Mutating a Minibinder Against a Response Regulatory Domain

We begin with a helical minibinder of 66 residues, set against a mostly helical face of its target, a response regulatory domain-containing protein from Alphaproteobacteria.

Target: MNGANLPPRLLVVEDEPLVRDLIVVELEDAGYDVLEAEDGPTALRLLAEHGDIALLFTDIRLPGGLTGWDIAEKARAIRPGLPVIYTTGYSSDDLRLVAGAHFLKKPYRPAVVIEAIGRFGLLGAA

Starting design: HLSRRERRRAMAREELIEALEEFREIIKKKGSPDILEELEEFLASPDLDPERYERLRKKVEELEAQ

The predicted pose of the binder on its target:
């Protein structure tokens, strides 16, 4: 399978529907392929179903008992070294590092998110 | 004929406008001219920035709780 020319596939985990739709619009406009999840169980199902997810973008705090930390840990069990960008509205006291992870404090600009994704070498299709 | 991306953007724009219109009523009732100006500038732009939305939503929530 020659998938080298396909846009990078991102998984976005965000529980608020409007915020999720807005983030997805910006990432698609930047040329990424986006899968979306509103909670941890959905995110984990998508990670298991789609081996080509190149980056996880997740809120740390999510309803339903699983955090972005939990999702990233389980994702790394499937895909060691998967890039992760966490979003948080909280101080550094909540931060926990996963190798190759980056943190964006809310509120964040879409351009900052896109720049962070690009630093992993993941460039959107034109 | 709109692409899938163009349809998603249009739907997100409609959702944003509806949310901002609800915020406007709260802001006018509470009498916060600075927050109202921020909202009207957002509505007047084609911008779909989620950070801008979240920041405004938090200001409105704080205002309503007073």
């Amino acid at each position: 399978m020659n998938g080298a020319n396909l846009p990078p596939r991102l998984l976005v985990v965000e529980d608020e529907p409007l915020v999720r739709d807005l983030i997805v619009v910006e990432l698609e406009d930047a040329g990424y392929d986006v899968l979306e999840a509103e909670d941890g169980p959905t995110a984990l199902r998508l990670l298991a179903e789609h081996g080509d997810i190149a980056l996880l973008f997740t809120d740390i705090r999510l309803p339903g008992g699983l955090t972005g930390w939990d999702i990233a840990e389980k994702a790394r069990a499937i895909r060691p070294g998967l890039p992760v960008i966490y979003t948080t509205g909280y101080s550094s006291d909540d931060l926990r590092l996963v190798a190759g992870a980056h943190f964006l404090k809310k509120p964040y600009r879409p351009a900052v998110v896109i720049e962070a994704i690009g630093r992993f070498g993941l460039l959107g299709a034109a | 004929h709109l692409s899938r991306r163009e349809r998603r953007r249009a739907m997100a724009r409609e959702e944003l406008i509806e949310a901002l219109e609800e915020f406007r009523e709260i802001i006018k009732k509470k009498g916060s001219p600075d927050i109202l100006e921020e909202l009207e500038e957002f509505l007047a732009s084609p911008d779909l920035d989620p950070e801008r939305y979240e920041r405004l939503r938090k200001k409105v929530e704080e205002l309503e709780a007073q």

The binder's first helix runs along target L18, V24 and V25, its arginines pairing with target E28, D29 and E36. A loop and the third helix cover target L18, V19, L22 and I23 and reach the target stretch from P107 to P110. Every structure and outcome here is computed, and none has been measured. Each step mutates the working design, the best so far, which at first is the starting design.

Step 1. Binder R8, in the first helix, lies against target V24, V25 and E28 and forms salt bridges with E28 and E36. Would one anticipate R8->D to bind less well than the working design? Prediction: Yes, weaker binding is anticipated. The variant cannot be placed with confidence, probably because aspartate brings a negative charge to an acidic patch. R8 stays.

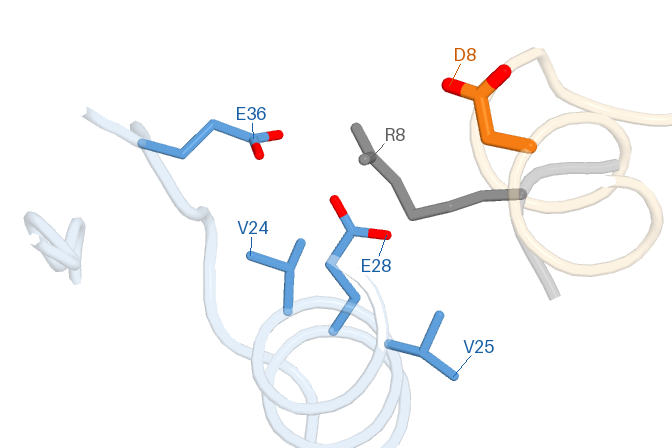
R8->D laid onto the earlier pose, with the old side chain gray, the new one orange and target V24, V25, E28 and E36 blue. Here and below, any dashes link polar atoms that lie close in one sampled model; the text follows the consensus of the predictions, so the two can differ.

Step 2. Binder L48, in the loop, rests on target L22. In the third helix, E54 meets target V19 and R55 grazes target P107. Does L48->V + E54->H + R55->K tighten or loosen the complex? Prediction: It loosens the modelled complex. No reliable arrangement emerges, and with three simultaneous mutations we cannot assign the blame.

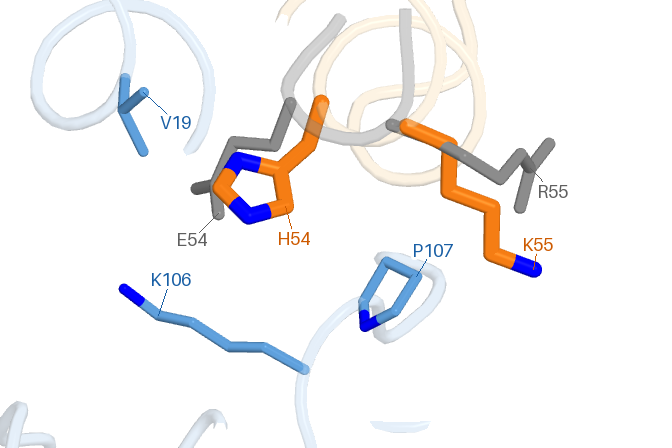
E54->H + R55->K laid onto the earlier pose, near target V19, K106 and P107.

Step 3. Take binder L48 alone, still resting on target L22. How does L48->K change affinity? Prediction: It probably lowers it. The binder's position becomes uncertain, plausibly because a charged lysine is a poor substitute in a contact between two leucines.

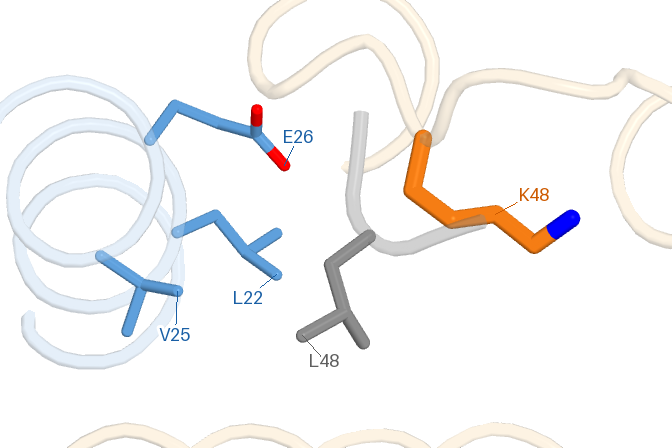
L48->K beside target L22, V25 and E26.

Step 4. Binder R55 only brushes target P107. Can you work out the effect of R55->E on recognition? Prediction: Recognition is expected to suffer. No dependable pose appears, which so faint a contact does not explain. Added negative charge may be unwelcome near this acidic face.

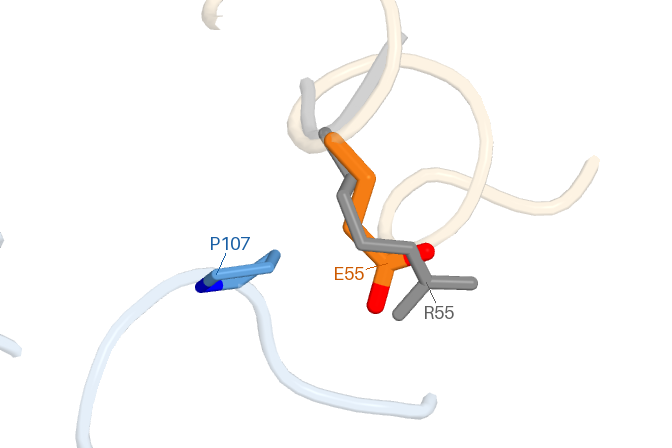
R55->E beside target P107.

Step 5. Return to binder R8 and its salt bridges with target E28 and E36. Would you expect R8->K to weaken binding? Prediction: No, comparable binding is expected. Lysine touches target V24 and E28 and pairs with E36, though the V25 contact and the E28 bridge are gone. A positive charge on a long, flexible chain seems to supply what matters. With nothing gained, we keep R8.

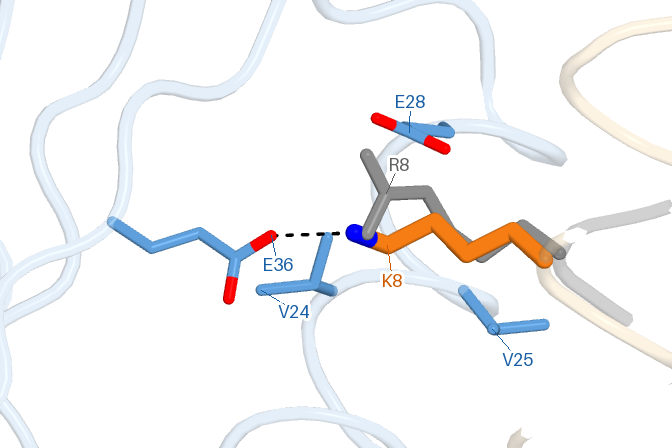
R8->K among target V24, V25, E28 and E36.

Step 6. Binder L16, in the first helix, touches target L18. In the third, P50 meets target L22, I23 and P110, while E51 lies along target P107, Y108 and R109. Does L16->Y + P50->V + E51->S tighten or loosen the complex? Prediction: The computed complex loosens. There is no trustworthy pose to inspect. Tyrosine might crowd its site, or serine fall short of the target loop, but no mutation is isolated.

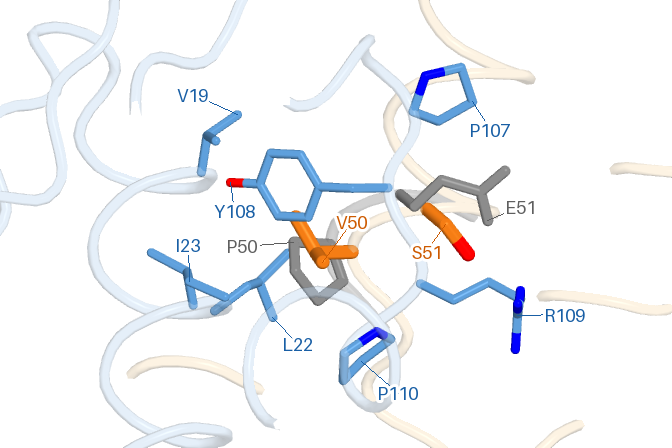
P50->V + E51->S near target L22, I23 and P107 through P110.

Step 7. Binder Y53, in the third helix, spans target L18, V19 and L22. What does Y53->L do to affinity? Prediction: It probably lowers it. The binder finds no convincing placement. Leucine is hydrophobic too, so this patch may need the breadth of an aromatic ring.

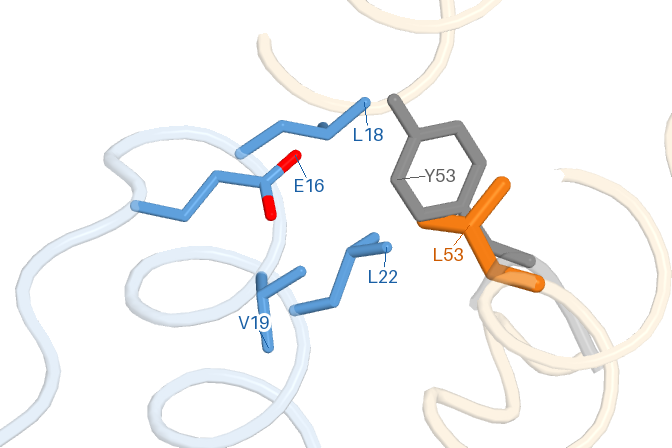
Y53->L laid onto the earlier pose, near target E16, L18, V19 and L22.

Step 8. Binder P50 sits at the start of the third helix, against target L22, I23 and P110. How might P50->S alone affect recognition? Prediction: Modelled recognition improves greatly. Of those contacts serine keeps only L22, but binder R5 now reaches target E28 and binder L48 gains target V25. Replacing the rigid proline may let the binder settle better across the whole face. S50 enters the working design.

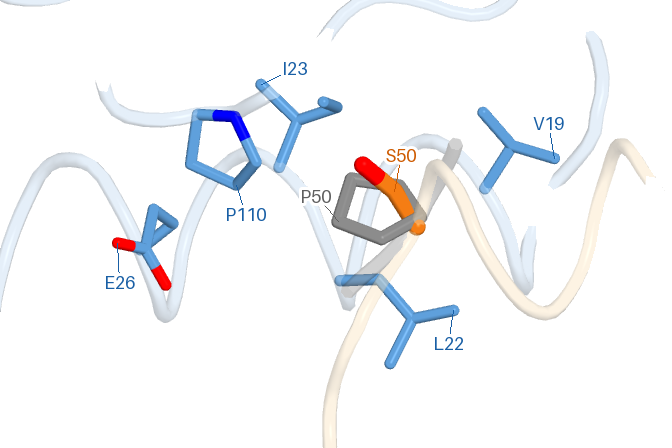
P50->S with target V19, L22, I23, E26 and P110.

Step 9. Binder R5, in the first helix, now leans on target E28 and hydrogen-bonds to its backbone. Would one anticipate weaker binding from R5->L? Prediction: Yes, much weaker binding is anticipated. Leucine still touches target E28 but has neither the hydrogen bond nor the positive charge, and charge may count for much beside these acidic residues.

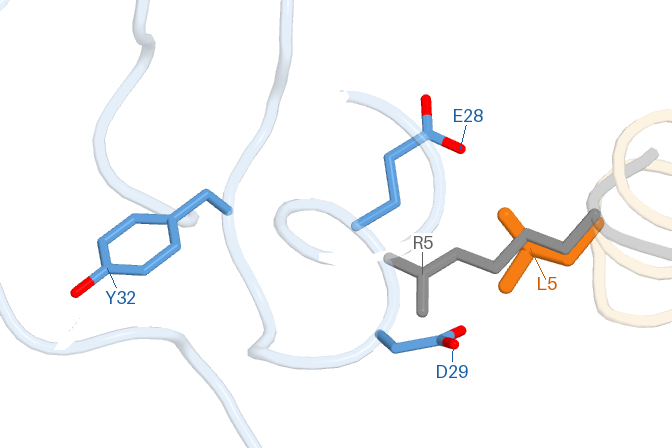
R5->L near target E28, D29 and Y32.

Step 10. Binder E15, in the first helix, sits close to the similarly charged target D21. Does E15->K tighten or loosen the complex? Prediction: Neither; the modelled complex is about as tight as before. Lysine does form a salt bridge with target D21, but perhaps competition from water makes the pair worth little. The working design keeps E15.

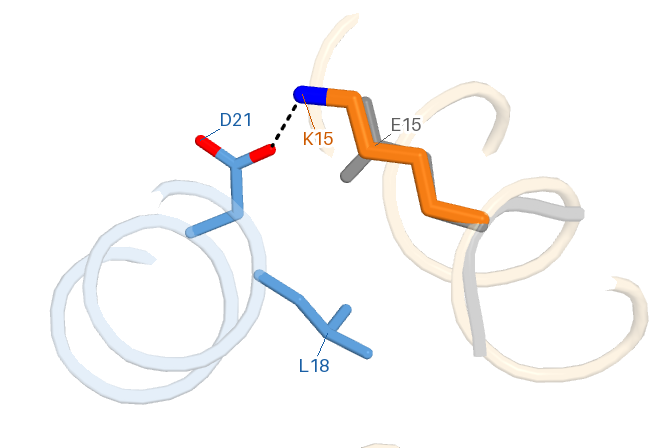
E15->K beside target L18 and D21.

Step 11. With S50 in place, binder R8 still bridges target E28 and E36. How does R8->E change affinity? Prediction: It probably lowers it sharply. No credible pose remains. Glutamate reaches farther than aspartate but presumably meets the same repulsion.

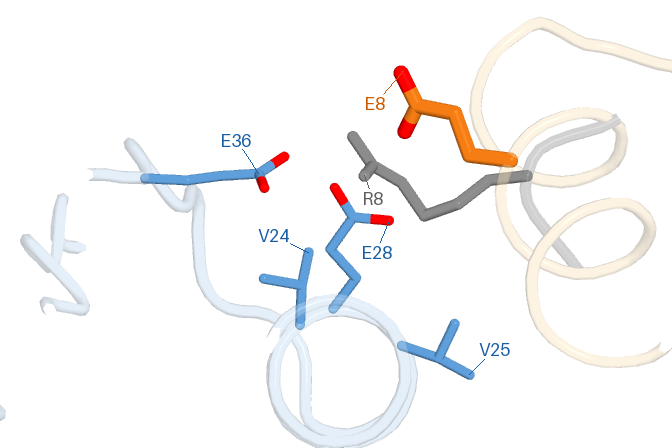
R8->E laid onto the earlier pose, among target V24, V25, E28 and E36.

Step 12. Consider again binder R5 and its hydrogen bond to the backbone of target E28. What effect do you suppose R5->Q has on recognition? Prediction: Recognition is expected to suffer badly. Glutamine keeps both the hydrogen bond and the packing, so those contacts do not explain the loss. Leucine and glutamine are both neutral and shorter than arginine, which suggests that charge or reach matters.

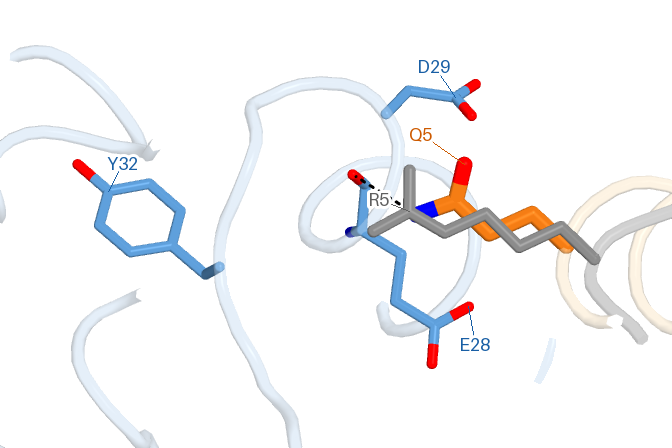
R5->Q near target E28, D29 and Y32.

Step 13. Besides its salt bridges, binder R8 makes nonpolar contact with target V24 and V25. Would you expect R8->L to bind less well? Prediction: Yes, far weaker binding is expected. The variant has no assured position on the target. Hydrophobic character alone apparently cannot replace the charge pairing.

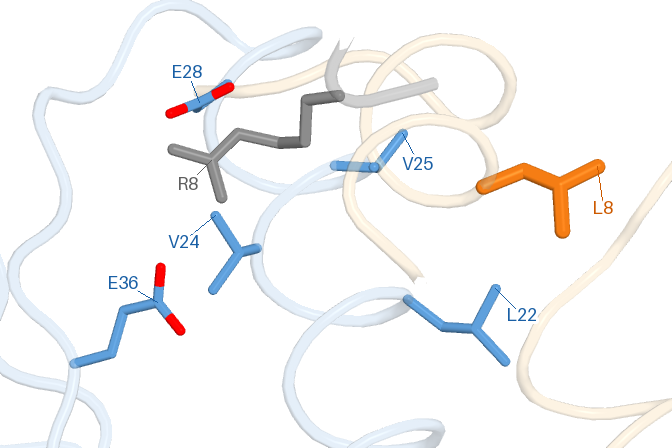
R8->L laid onto the earlier pose, among target V24, V25, E28 and E36.

Step 14. Binder A12, in the first helix, skims target L18, D21 and V25, and binder E15 faces target D21. K58, in the third helix, makes no lasting contact. Does A12->T + E15->K + K58->Q tighten or loosen the complex? Prediction: It tightens the modelled complex. T12 nestles against target D21, L22 and V25, K15 pairs with target D21, and binder R5 adds a hydrogen bond to the backbone of target Y32. Since E15->K alone changed little, threonine filling a gap is an attractive explanation, but its share is not isolated. All three mutations are carried forward.

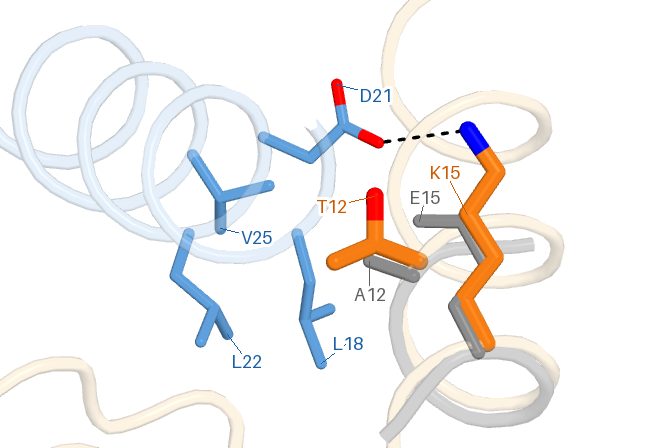
A12->T + E15->K with target L18, D21, L22 and V25.

Step 15. In this working design, binder R8 again crosses target V24 and V25 and pairs with E28 and E36. How does R8->Y change affinity? Prediction: It probably lowers it greatly. The pose is left unresolved. Tyrosine offers bulk and a hydroxyl group, but it lacks the positive charge this site appears to want.

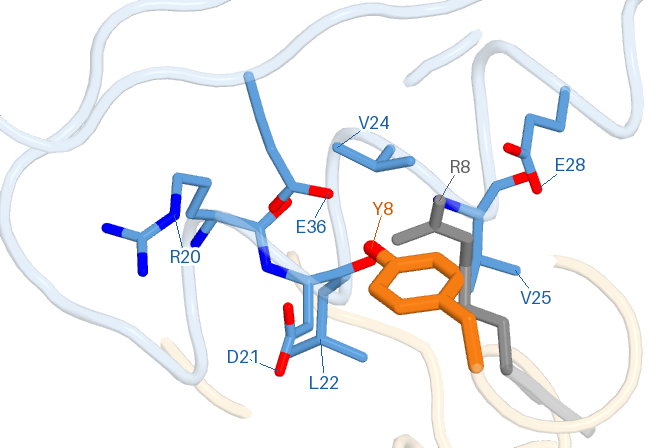
R8->Y laid onto the earlier pose, near target D21, V24, V25, E28 and E36.

Step 16. Binder K15 pairs with target D21, binder E51 lines target P107 through R109, and binder R55 now rests on target P107. Can you foresee the effect of K15->Y + E51->K + R55->W on recognition? Prediction: Computed recognition suffers severely. Y15 hardly reaches target L18 and D21, K51 retains only the like-charged target R109, and W55 has no stable contact. Binder R8 also stops packing against target E28. New links do form, from binder R8, Y53 and E54 to target D21, E16 and K106 respectively. Lost packing and repulsion may outweigh them, though no single mutation can be blamed.

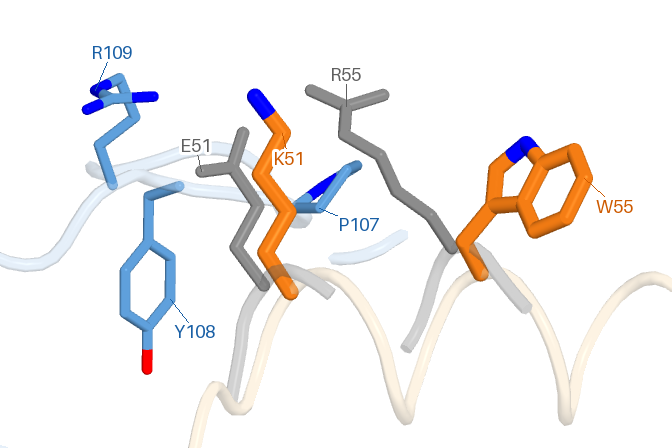
E51->K + R55->W beside target P107, Y108 and R109.

Step 17. Binder E54 touches only target V19. Would one anticipate E54->M to bind less well? Prediction: No, one would anticipate better binding. Methionine keeps target V19 and adds K106, P107 and Y108, although binder R5 loses its hydrogen bond to target Y32. A flexible, nonpolar chain likely suits this space between target helix and loop better than a carboxylate does. M54 joins the working design.

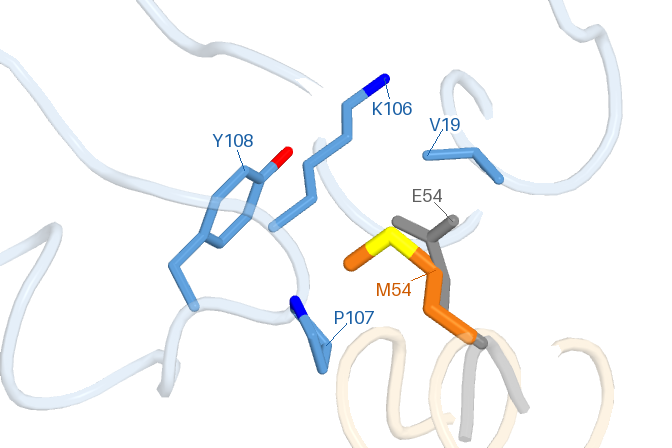
E54->M among target V19, K106, P107 and Y108.

Step 18. Binder R8 bridges target E28 and E36, binder L48 covers target L22 and V25, and binder R55 meets target P107. Does R8->V + L48->R + R55->G tighten or loosen the complex? Prediction: The modelled complex becomes much looser. No reliable placement is found. We cannot separate the mutations, but the result echoes earlier losses from removing the charge at binder position 8 or adding one at 48.

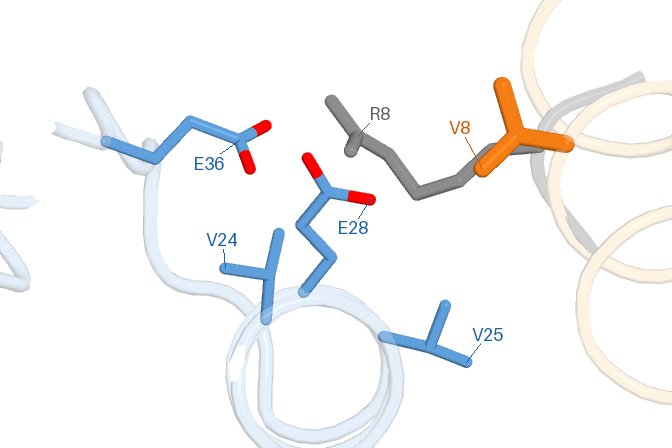
R8->V among target V24, V25, E28 and E36.

The best design overall is therefore that of step 17, which carries A12->T + E15->K + P50->S + E54->M + K58->Q. Its interface is modelled with confidence, and it is predicted to bind far better than the starting design.

Final design: HLSRRERRRAMTREKLIEALEEFREIIKKKGSPDILEELEEFLASPDLDSERYMRLRQKVEELEAQ

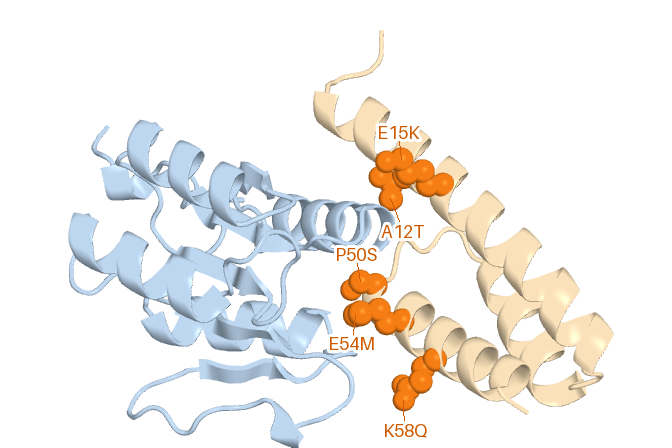
The whole final complex, with the target pale blue, the binder pale orange and side chains that differ from the start as orange spheres.

So what does this target want from a binder? Along the first helix, the predictions favor positive charge facing target E28, D29 and E36: arginine at binder position 5, and arginine or lysine at 8. Binder R9 pairs with target D29, as R57 in the third helix does with target E16, though neither is varied. T12 and K15 are favored as part of a group, with K15 alone making little difference.

Over the target's nonpolar L18, V19, L22 and V25, the predictions favor leucine at binder position 48, tyrosine at 53 and methionine at 54. They strongly prefer serine to proline at 50, where the final model shows hydrogen bonds to target E26. Binder E51 and R55 are retained beside the target loop around P107.

The predictions argue against neutral replacements at binder positions 5 and 8, acidic ones at 8 and 55, a positive charge at 48, and trading the ring at 53 for leucine. They also counsel judging the whole interface, since a new salt bridge or a preserved hydrogen bond does not ensure a better computed outcome.